A leucine on a strand near the target's C-terminus offers a partner both a hydrophobic side chain and a backbone free to hydrogen-bond. It belongs to a barstar (barnase inhibitor) domain-containing protein from Streptomyces, and the binder is a nanobody. All structures and binding effects here are computed, not measured, and may be mistaken.

Target sequence: MTEHVLTLDLDGVTDKADLMDRCARHLELSDRFARNWDALAESLTGLPDGPESGPVLVVVRNWRRYAGARPEEWEIAQEVFASAADRTPALSVVLALGGSS

Starting nanobody: QLQLVESGGGLVQAGGSLRLSCTASGSNLVMGWFRQGPGKEREFVAVISPSGDATYYVDSVKGRFTISRDNAKNTLYLQMNSLKSEDTAVYYCAAQYTSQLEFRYWGKGTRVTVSS

Modelled complex:
Amino acid sequence: MTEHVLTLDLDGVTDKADLMDRCARHLELSDRFARNWDALAESLTGLPDGPESGPVLVVVRNWRRYAGARPEEWEIAQEVFASAADRTPALSVVLALGGSS
Amino acid sequence: QLQLVESGGGLVQAGGSLRLSCTASGSNLVMGWFRQGPGKEREFVAVISPSGDATYYVDSVKGRFTISRDNAKNTLYLQMNSLKSEDTAVYYCAAQYTSQLEFRYWGKGTRVTVSS
């Protein structure tokens, strides 16, 4: 059972709106998720408190294309994920190496 | 300064099993195994959370490989069963602190060769 692992697949993500939609779907965020950086930061810190309380590992795949296309957005996204992980001992985030561009 | 040391590589016949180990000198680490086959890019194999409760595998090894850790010994393991020739690679232990997003610390690798 891998219920404590969430895969965030960024294949096809081209901008912030796409990223927020992908986060909502793949991290199973509430329908009321406001789709902005502050909302994402708060949602990430809450992941360990979900129905399967306990450590959560988020694996981010296929991020290189988005990072190259939108480097300033990617910098913000990384800061959001890193800050959430730093503030939330039960949350870990991994950028997968060797994925598609 | 985080140090990662792999061991357990070797030559094994197809269908066989092998267990890799990696010792680490830090705490609160997300750890993983990666591999690089001949003429290929380094690829993700498996990752495990600091507690050991959450694991994730690339599809090609699901059901055959098991990642685990013994936090009392600061040791990461990869049990590889039902080995195939395509599993031939240099296997790398990798780590990141929970506050990081990328694996920043890498071992030198241990070679696994699967012969028919």

Numbering is sequential along each chain and follows no antibody scheme. The leucine is target Leu95, which shares a backbone hydrogen bond with Leu101 in the nanobody's CDR3 loop. Nearby, binder Val30 and Phe103 rest against target Val94, and binder Tyr56 covers target Val5 and Val59.

Round 1 tries S51W in CDR2, and predicted affinity is essentially unchanged. Serine only grazes target Pro55, whereas tryptophan lies against Pro55, Pro89 and Ala90. The added contact brings no evident benefit, so serine stays.

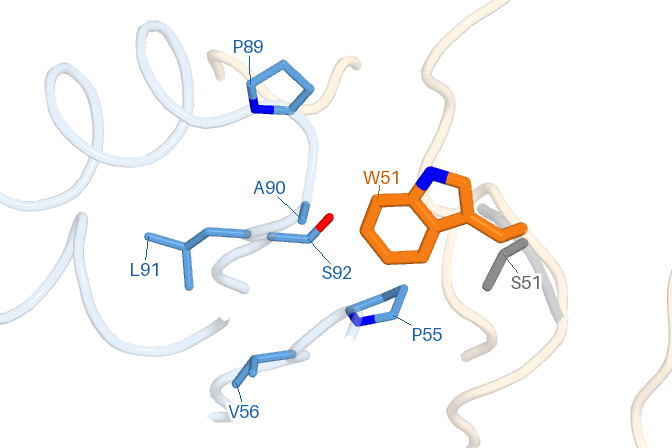
S51W near target Pro55, Pro89 and Ala90, with the old side chain gray, the new one orange and target residues blue. Here and below, any dashes link polar atoms that lie close in one sampled model; the text follows the consensus of the predictions, so the two can differ.

In round 2, L101I is predicted to bind better and is kept. Both isomers sit between the target's helix (Gln78, Phe81, Ala82) and strand (Val93, Leu95), with the same backbone bond. Framework Phe44 of the binder gains a backbone hydrogen bond with target Leu97. Perhaps the β-branched isoleucine seats the nanobody more neatly along the strand.

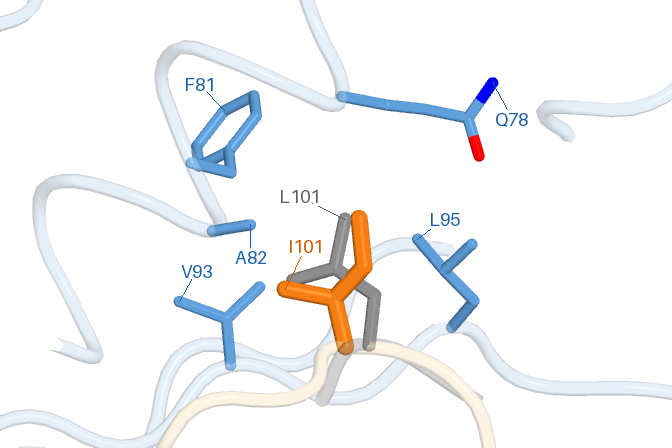
L101I among target Gln78, Phe81, Ala82, Val93 and Leu95.

Round 3 pairs S51N with Q96H and underperforms the best design so far in silico. Histidine retains glutamine's hydrogen bond to the backbone of target Val93, and asparagine brushes target Glu3 and Pro55, where serine has no steady contact. These contacts do not explain the loss, and neither swap is kept.

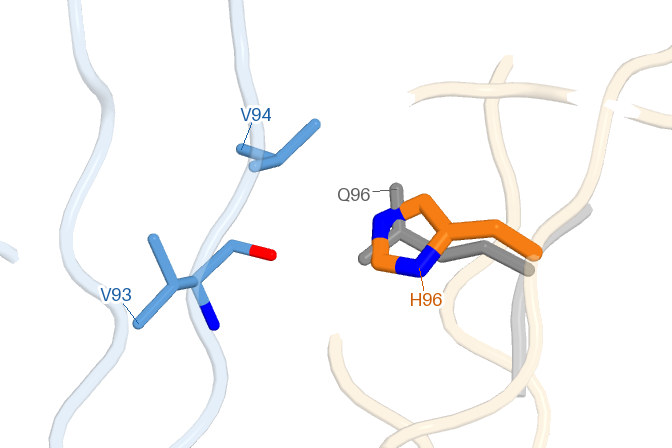
Q96H beside target Val93 and Val94.

With V30M and T98W in round 4, predicted affinity falls sharply. Methionine firms up a faint contact with target Val94, and tryptophan leans on target Asp86, where threonine skims Ala85, Asp86, Leu91 and Ser92. The extra bulk may be hard to accommodate at either position, and both swaps are dropped.

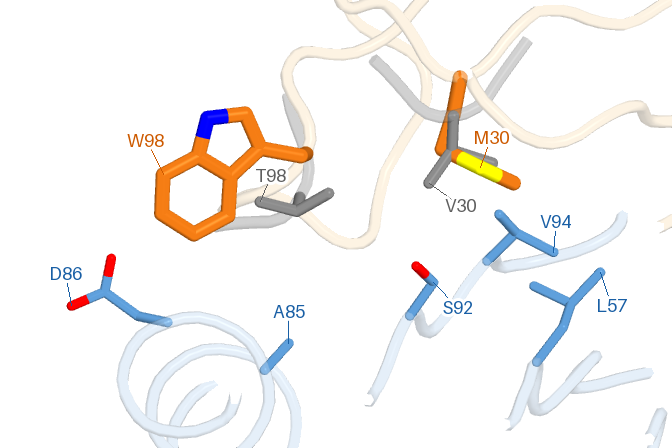
T98W and V30M with target Ala85, Asp86, Ser92 and Val94.

Round 5 brings T55I and T98G, which together are predicted to stabilize the complex and carry forward. Binder position 55 just reaches target Val5 either way, while Gly98 keeps only glancing contact with target Ala85 and Leu91. Glycine might let CDR3 bend more comfortably, but the effects cannot be separated.

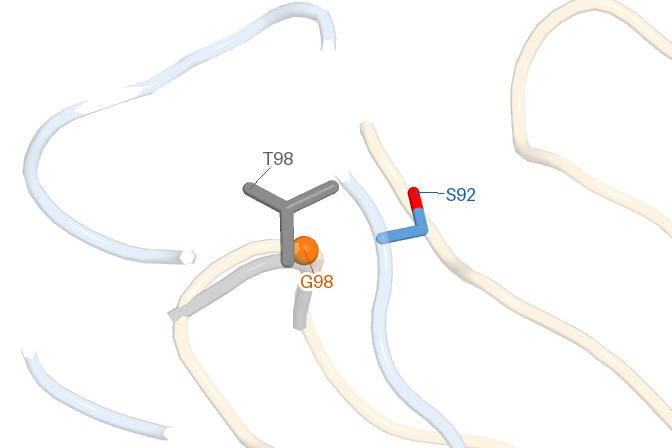
T98G next to target Ser92.

I101P, in round 6, leaves the design about as likely to bind, by the model. Proline keeps the backbone bond with target Leu95, presumably through its carbonyl since it has no amide hydrogen, and trades target Phe81 for Val94. Binder Ser99 gains target Ala82 and Ala85, while binder Glu102 loses Leu95. These shifts may cancel, and isoleucine remains.

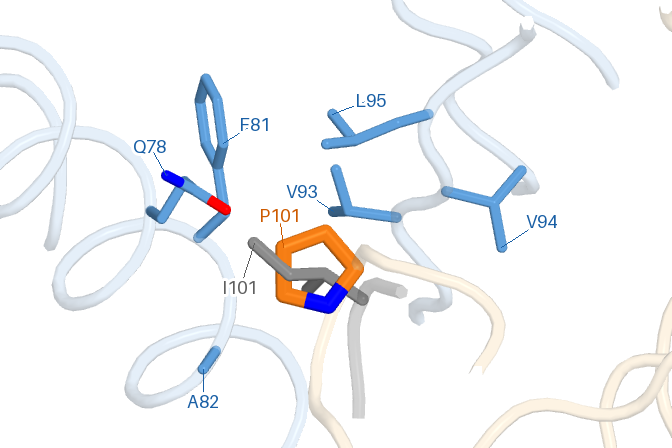
I101P amid target Gln78, Phe81, Ala82 and Val93 to Leu95.

Round 7 makes the framework swap V47F, which outperforms the best design so far in silico and replaces it. Valine by now meets target Val94, but phenylalanine spans Val59, Val94 and Ala96, plausibly burying more of this hydrophobic surface. Binder Glu43 and Phe44 also settle against target Gly98, with Phe44 reaching Gly99.

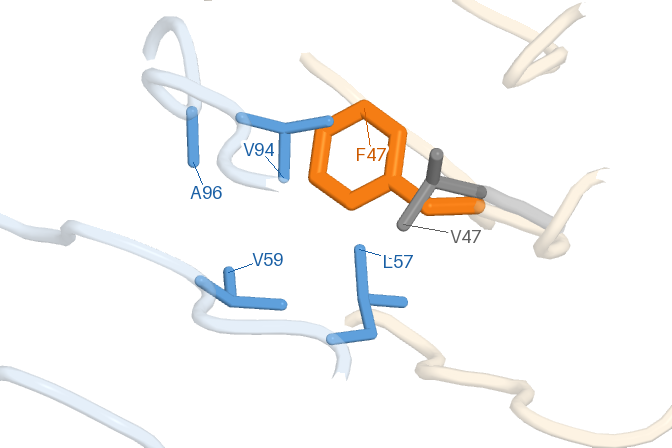
V47F facing target Leu57, Val59, Val94 and Ala96.

In round 8, P50G makes no real difference to predicted affinity. Proline's faint contact with target Ser92 disappears, which suggests that it contributes little. The design keeps proline.

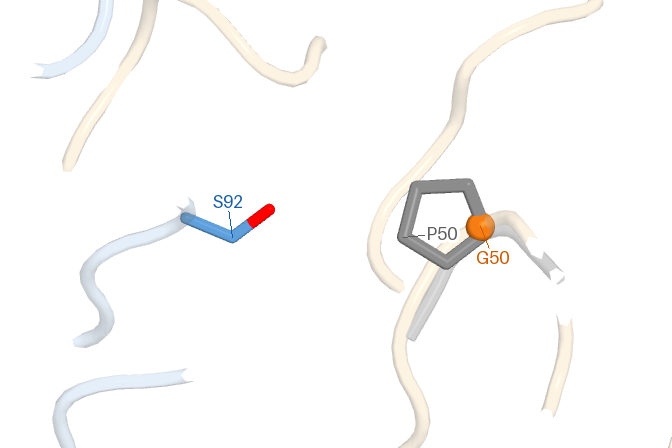
P50G near target Ser92.

Predicted affinity rises in round 9 with S49D and S99K, and both are adopted. Aspartate meets target Pro55, where serine has no lasting contact, and lysine lies against target Asp86 as its predecessor does. In CDR2, Asp53 also comes onto Pro55, and Ala54 moves from target Leu57 to His4. A positive charge near Asp86 could help, although no salt bridge is seen, and so could the resettled loop.

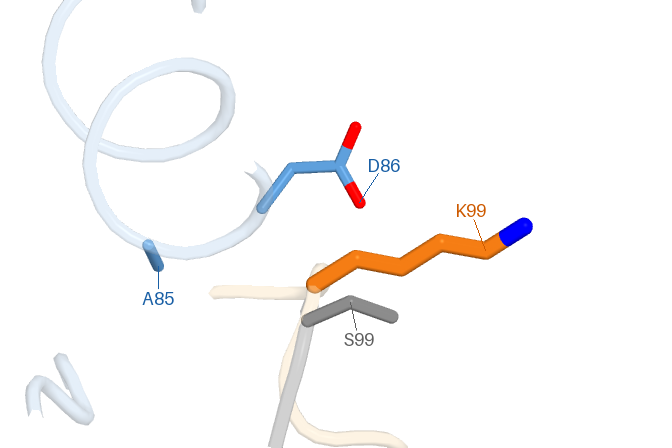
S99K alongside target Ala85 and Asp86.

Round 10 combines P50A and I101T, and the design is far less likely to bind, by the model. It cannot be placed reliably on the target and is discarded. Since position 50 tolerates glycine, suspicion falls on putting a small, polar threonine beside target Phe81, Val93 and Leu95, though that swap is not tested alone.

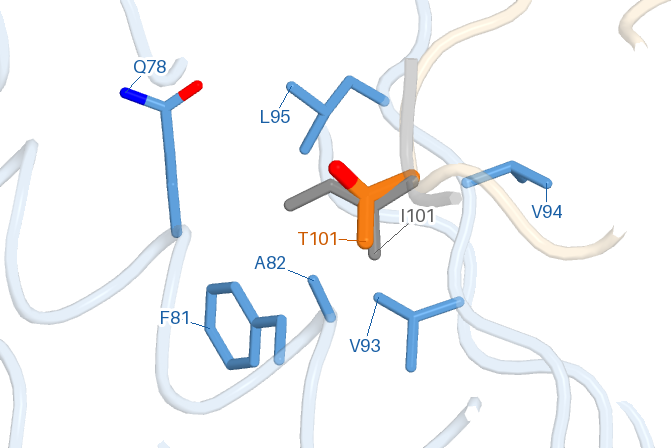
I101T with target Gln78, Phe81, Ala82, Val93 and Leu95.

The reversions F47V and D49S, in round 11, are predicted to destabilize the complex greatly. Valine holds target Val94 but gives up Val59 and Ala96, and serine leaves target Pro55 for a light touch on Ser92. Binder Phe44 also loses target Arg61, Gly98 and Gly99. This agrees with round 7 on the value of the ring, though the aspartate may matter too. Phe47 and Asp49 stay.

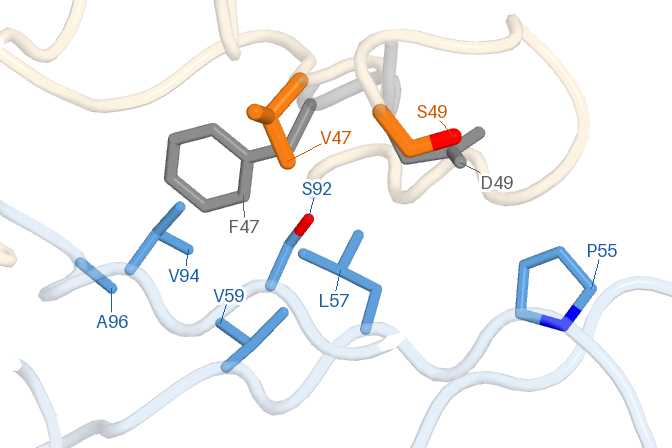
F47V and D49S with target Pro55, Val59, Ser92, Val94 and Ala96.

Round 12, with A54V and G98P, is predicted to bind much worse and is not kept. No dependable binding geometry emerges. Valine might crowd target His4, where alanine fits, or proline might restrict a loop that glycine leaves flexible near target Ala85.

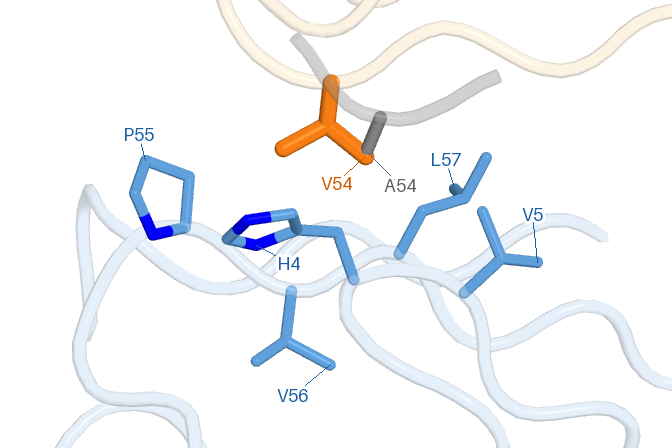
A54V near target His4, Val5, Pro55 and Leu57.

F103R follows in round 13, and predicted affinity falls steeply. The phenylalanine lies on target Val94, while the arginine variant has no trustworthy placement. A charged group is probably a poor substitute against that nonpolar side chain, and Phe103 is retained.

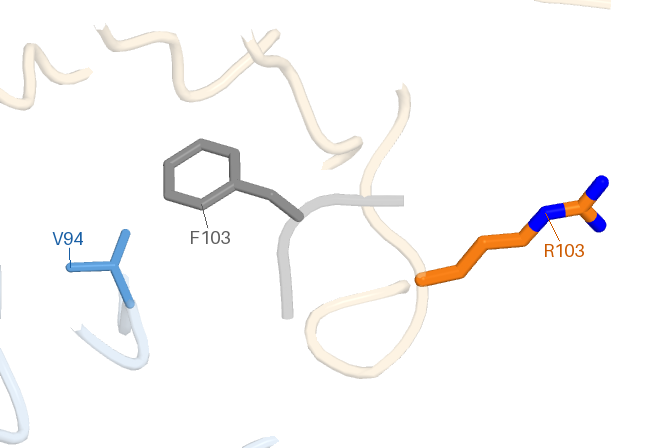
F103R by target Val94, with the variant overlaid on the earlier design's pose.

Round 14 introduces D49Y and I55H, which underperform badly in silico and are dropped. The original residues meet target Pro55 and graze Val5, respectively, but the variant's position is uncertain. Tyrosine may be too large, or histidine too awkward a shape for its surroundings.

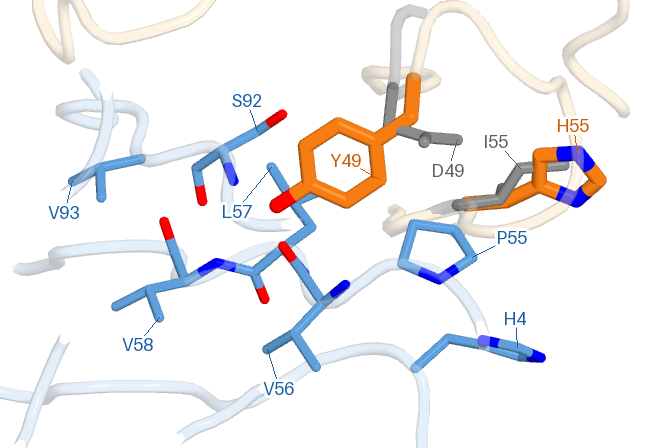
D49Y and I55H superposed on the earlier design's pose, near target His4, Pro55, Leu57 and Ser92.

In round 15, F103Y makes the nanobody much less likely to bind, by the model. Merely adding a hydroxyl to the ring that covers target Val94 leaves no credible complex. Taken with the arginine result, this suggests a snug, nonpolar site with little room for a longer, polar-tipped side chain. Phenylalanine stays.

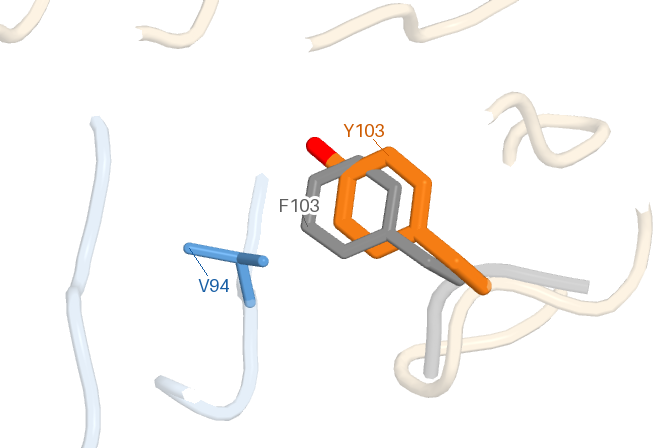
F103Y beside target Val94.

Predicted affinity holds roughly level with D53G in round 16. Contact with target Pro55 fades to a graze, so the aspartate side chain looks dispensable, but the best design so far is unchanged.

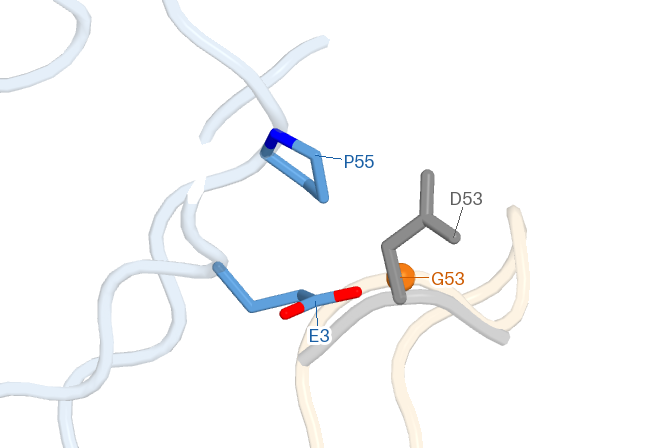
D53G near target Glu3 and Pro55.

Round 17 couples I101L with E102F and is predicted to destabilize the complex severely. Both original residues touch target Leu95, and the variant cannot be positioned with confidence. Leucine occupies position 101 in the starting complex, so the new aromatic is the likelier cause, although round 2 suggests that leucine costs something too. Neither is kept.

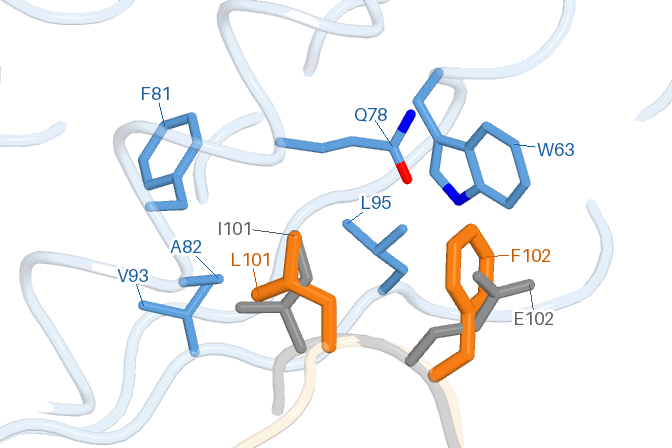
I101L and E102F with target Trp63, Gln78, Phe81 and Leu95.

With A54P and Y56R, round 18 is predicted to bind far worse, and the pair is rejected. Tyrosine lies across target Val5, Val59 and Arg61 and hydrogen-bonds to Arg61, while alanine meets target His4. The variant gives no reliable structure, but arginine could repel Arg61, and proline could distort CDR2.

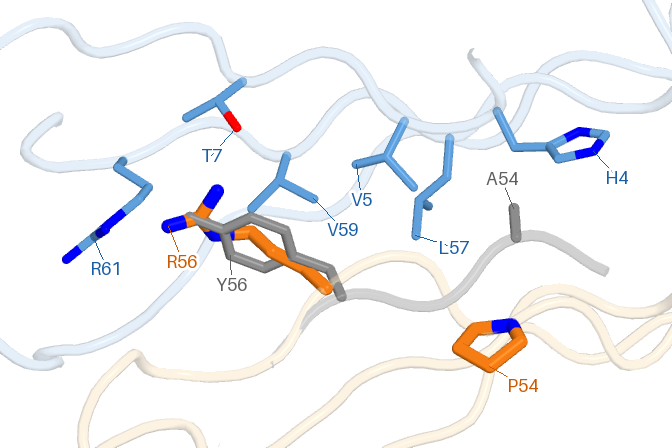
Y56R and A54P mapped onto the earlier design's pose, with target His4, Val5, Val59 and Arg61.

The best design overall comes from round 9. It carries V47F, S49D, T55I, T98G, S99K and L101I, has a confidently modelled interface, and is predicted to bind far better than the starting nanobody.

Final sequence: QLQLVESGGGLVQAGGSLRLSCTASGSNLVMGWFRQGPGKEREFVAFIDPSGDAIYYVDSVKGRFTISRDNAKNTLYLQMNSLKSEDTAVYYCAAQYGKQIEFRYWGKGTRVTVSS

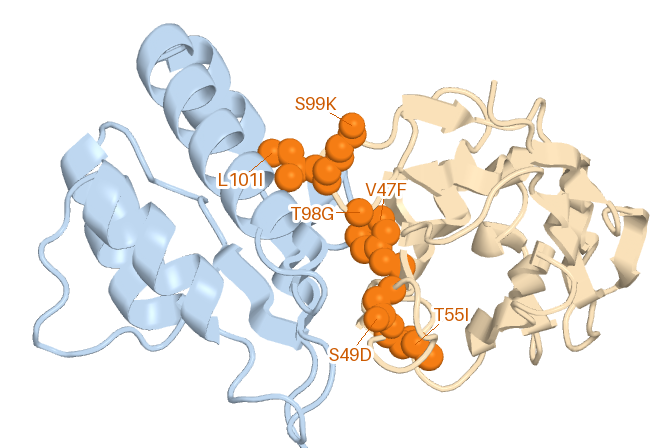
The final complex, with the target pale blue, the binder pale orange and side chains that differ from the start as orange spheres.

The predictions favor a binder that covers the target's hydrophobic strands and hydrogen-bonds to the backbone alongside, as binder Gln96, Ile101 and Phe44 do with target Val93, Leu95 and Leu97. Position 101 does best with a compact nonpolar residue between helix and strand, isoleucine or about equally proline. Phenylalanines are favored at 47 and 103, around target Val94. Binder Tyr56 pairs with target Arg61, and binder Glu41 forms a salt bridge with target Arg64, though neither is probed alone. Ile55 with Gly98, and Asp49 with Lys99, are favored as pairs.

The clearest thing to avoid is a polar or charged tip at binder position 103. Paired swaps also caution, less firmly, against threonine at 101, arginine at 56 and added bulk at 30, 49, 54, 98 or 102. At the rim, a larger side chain at 51 or a smaller one at 50 or 53 does little for predicted affinity.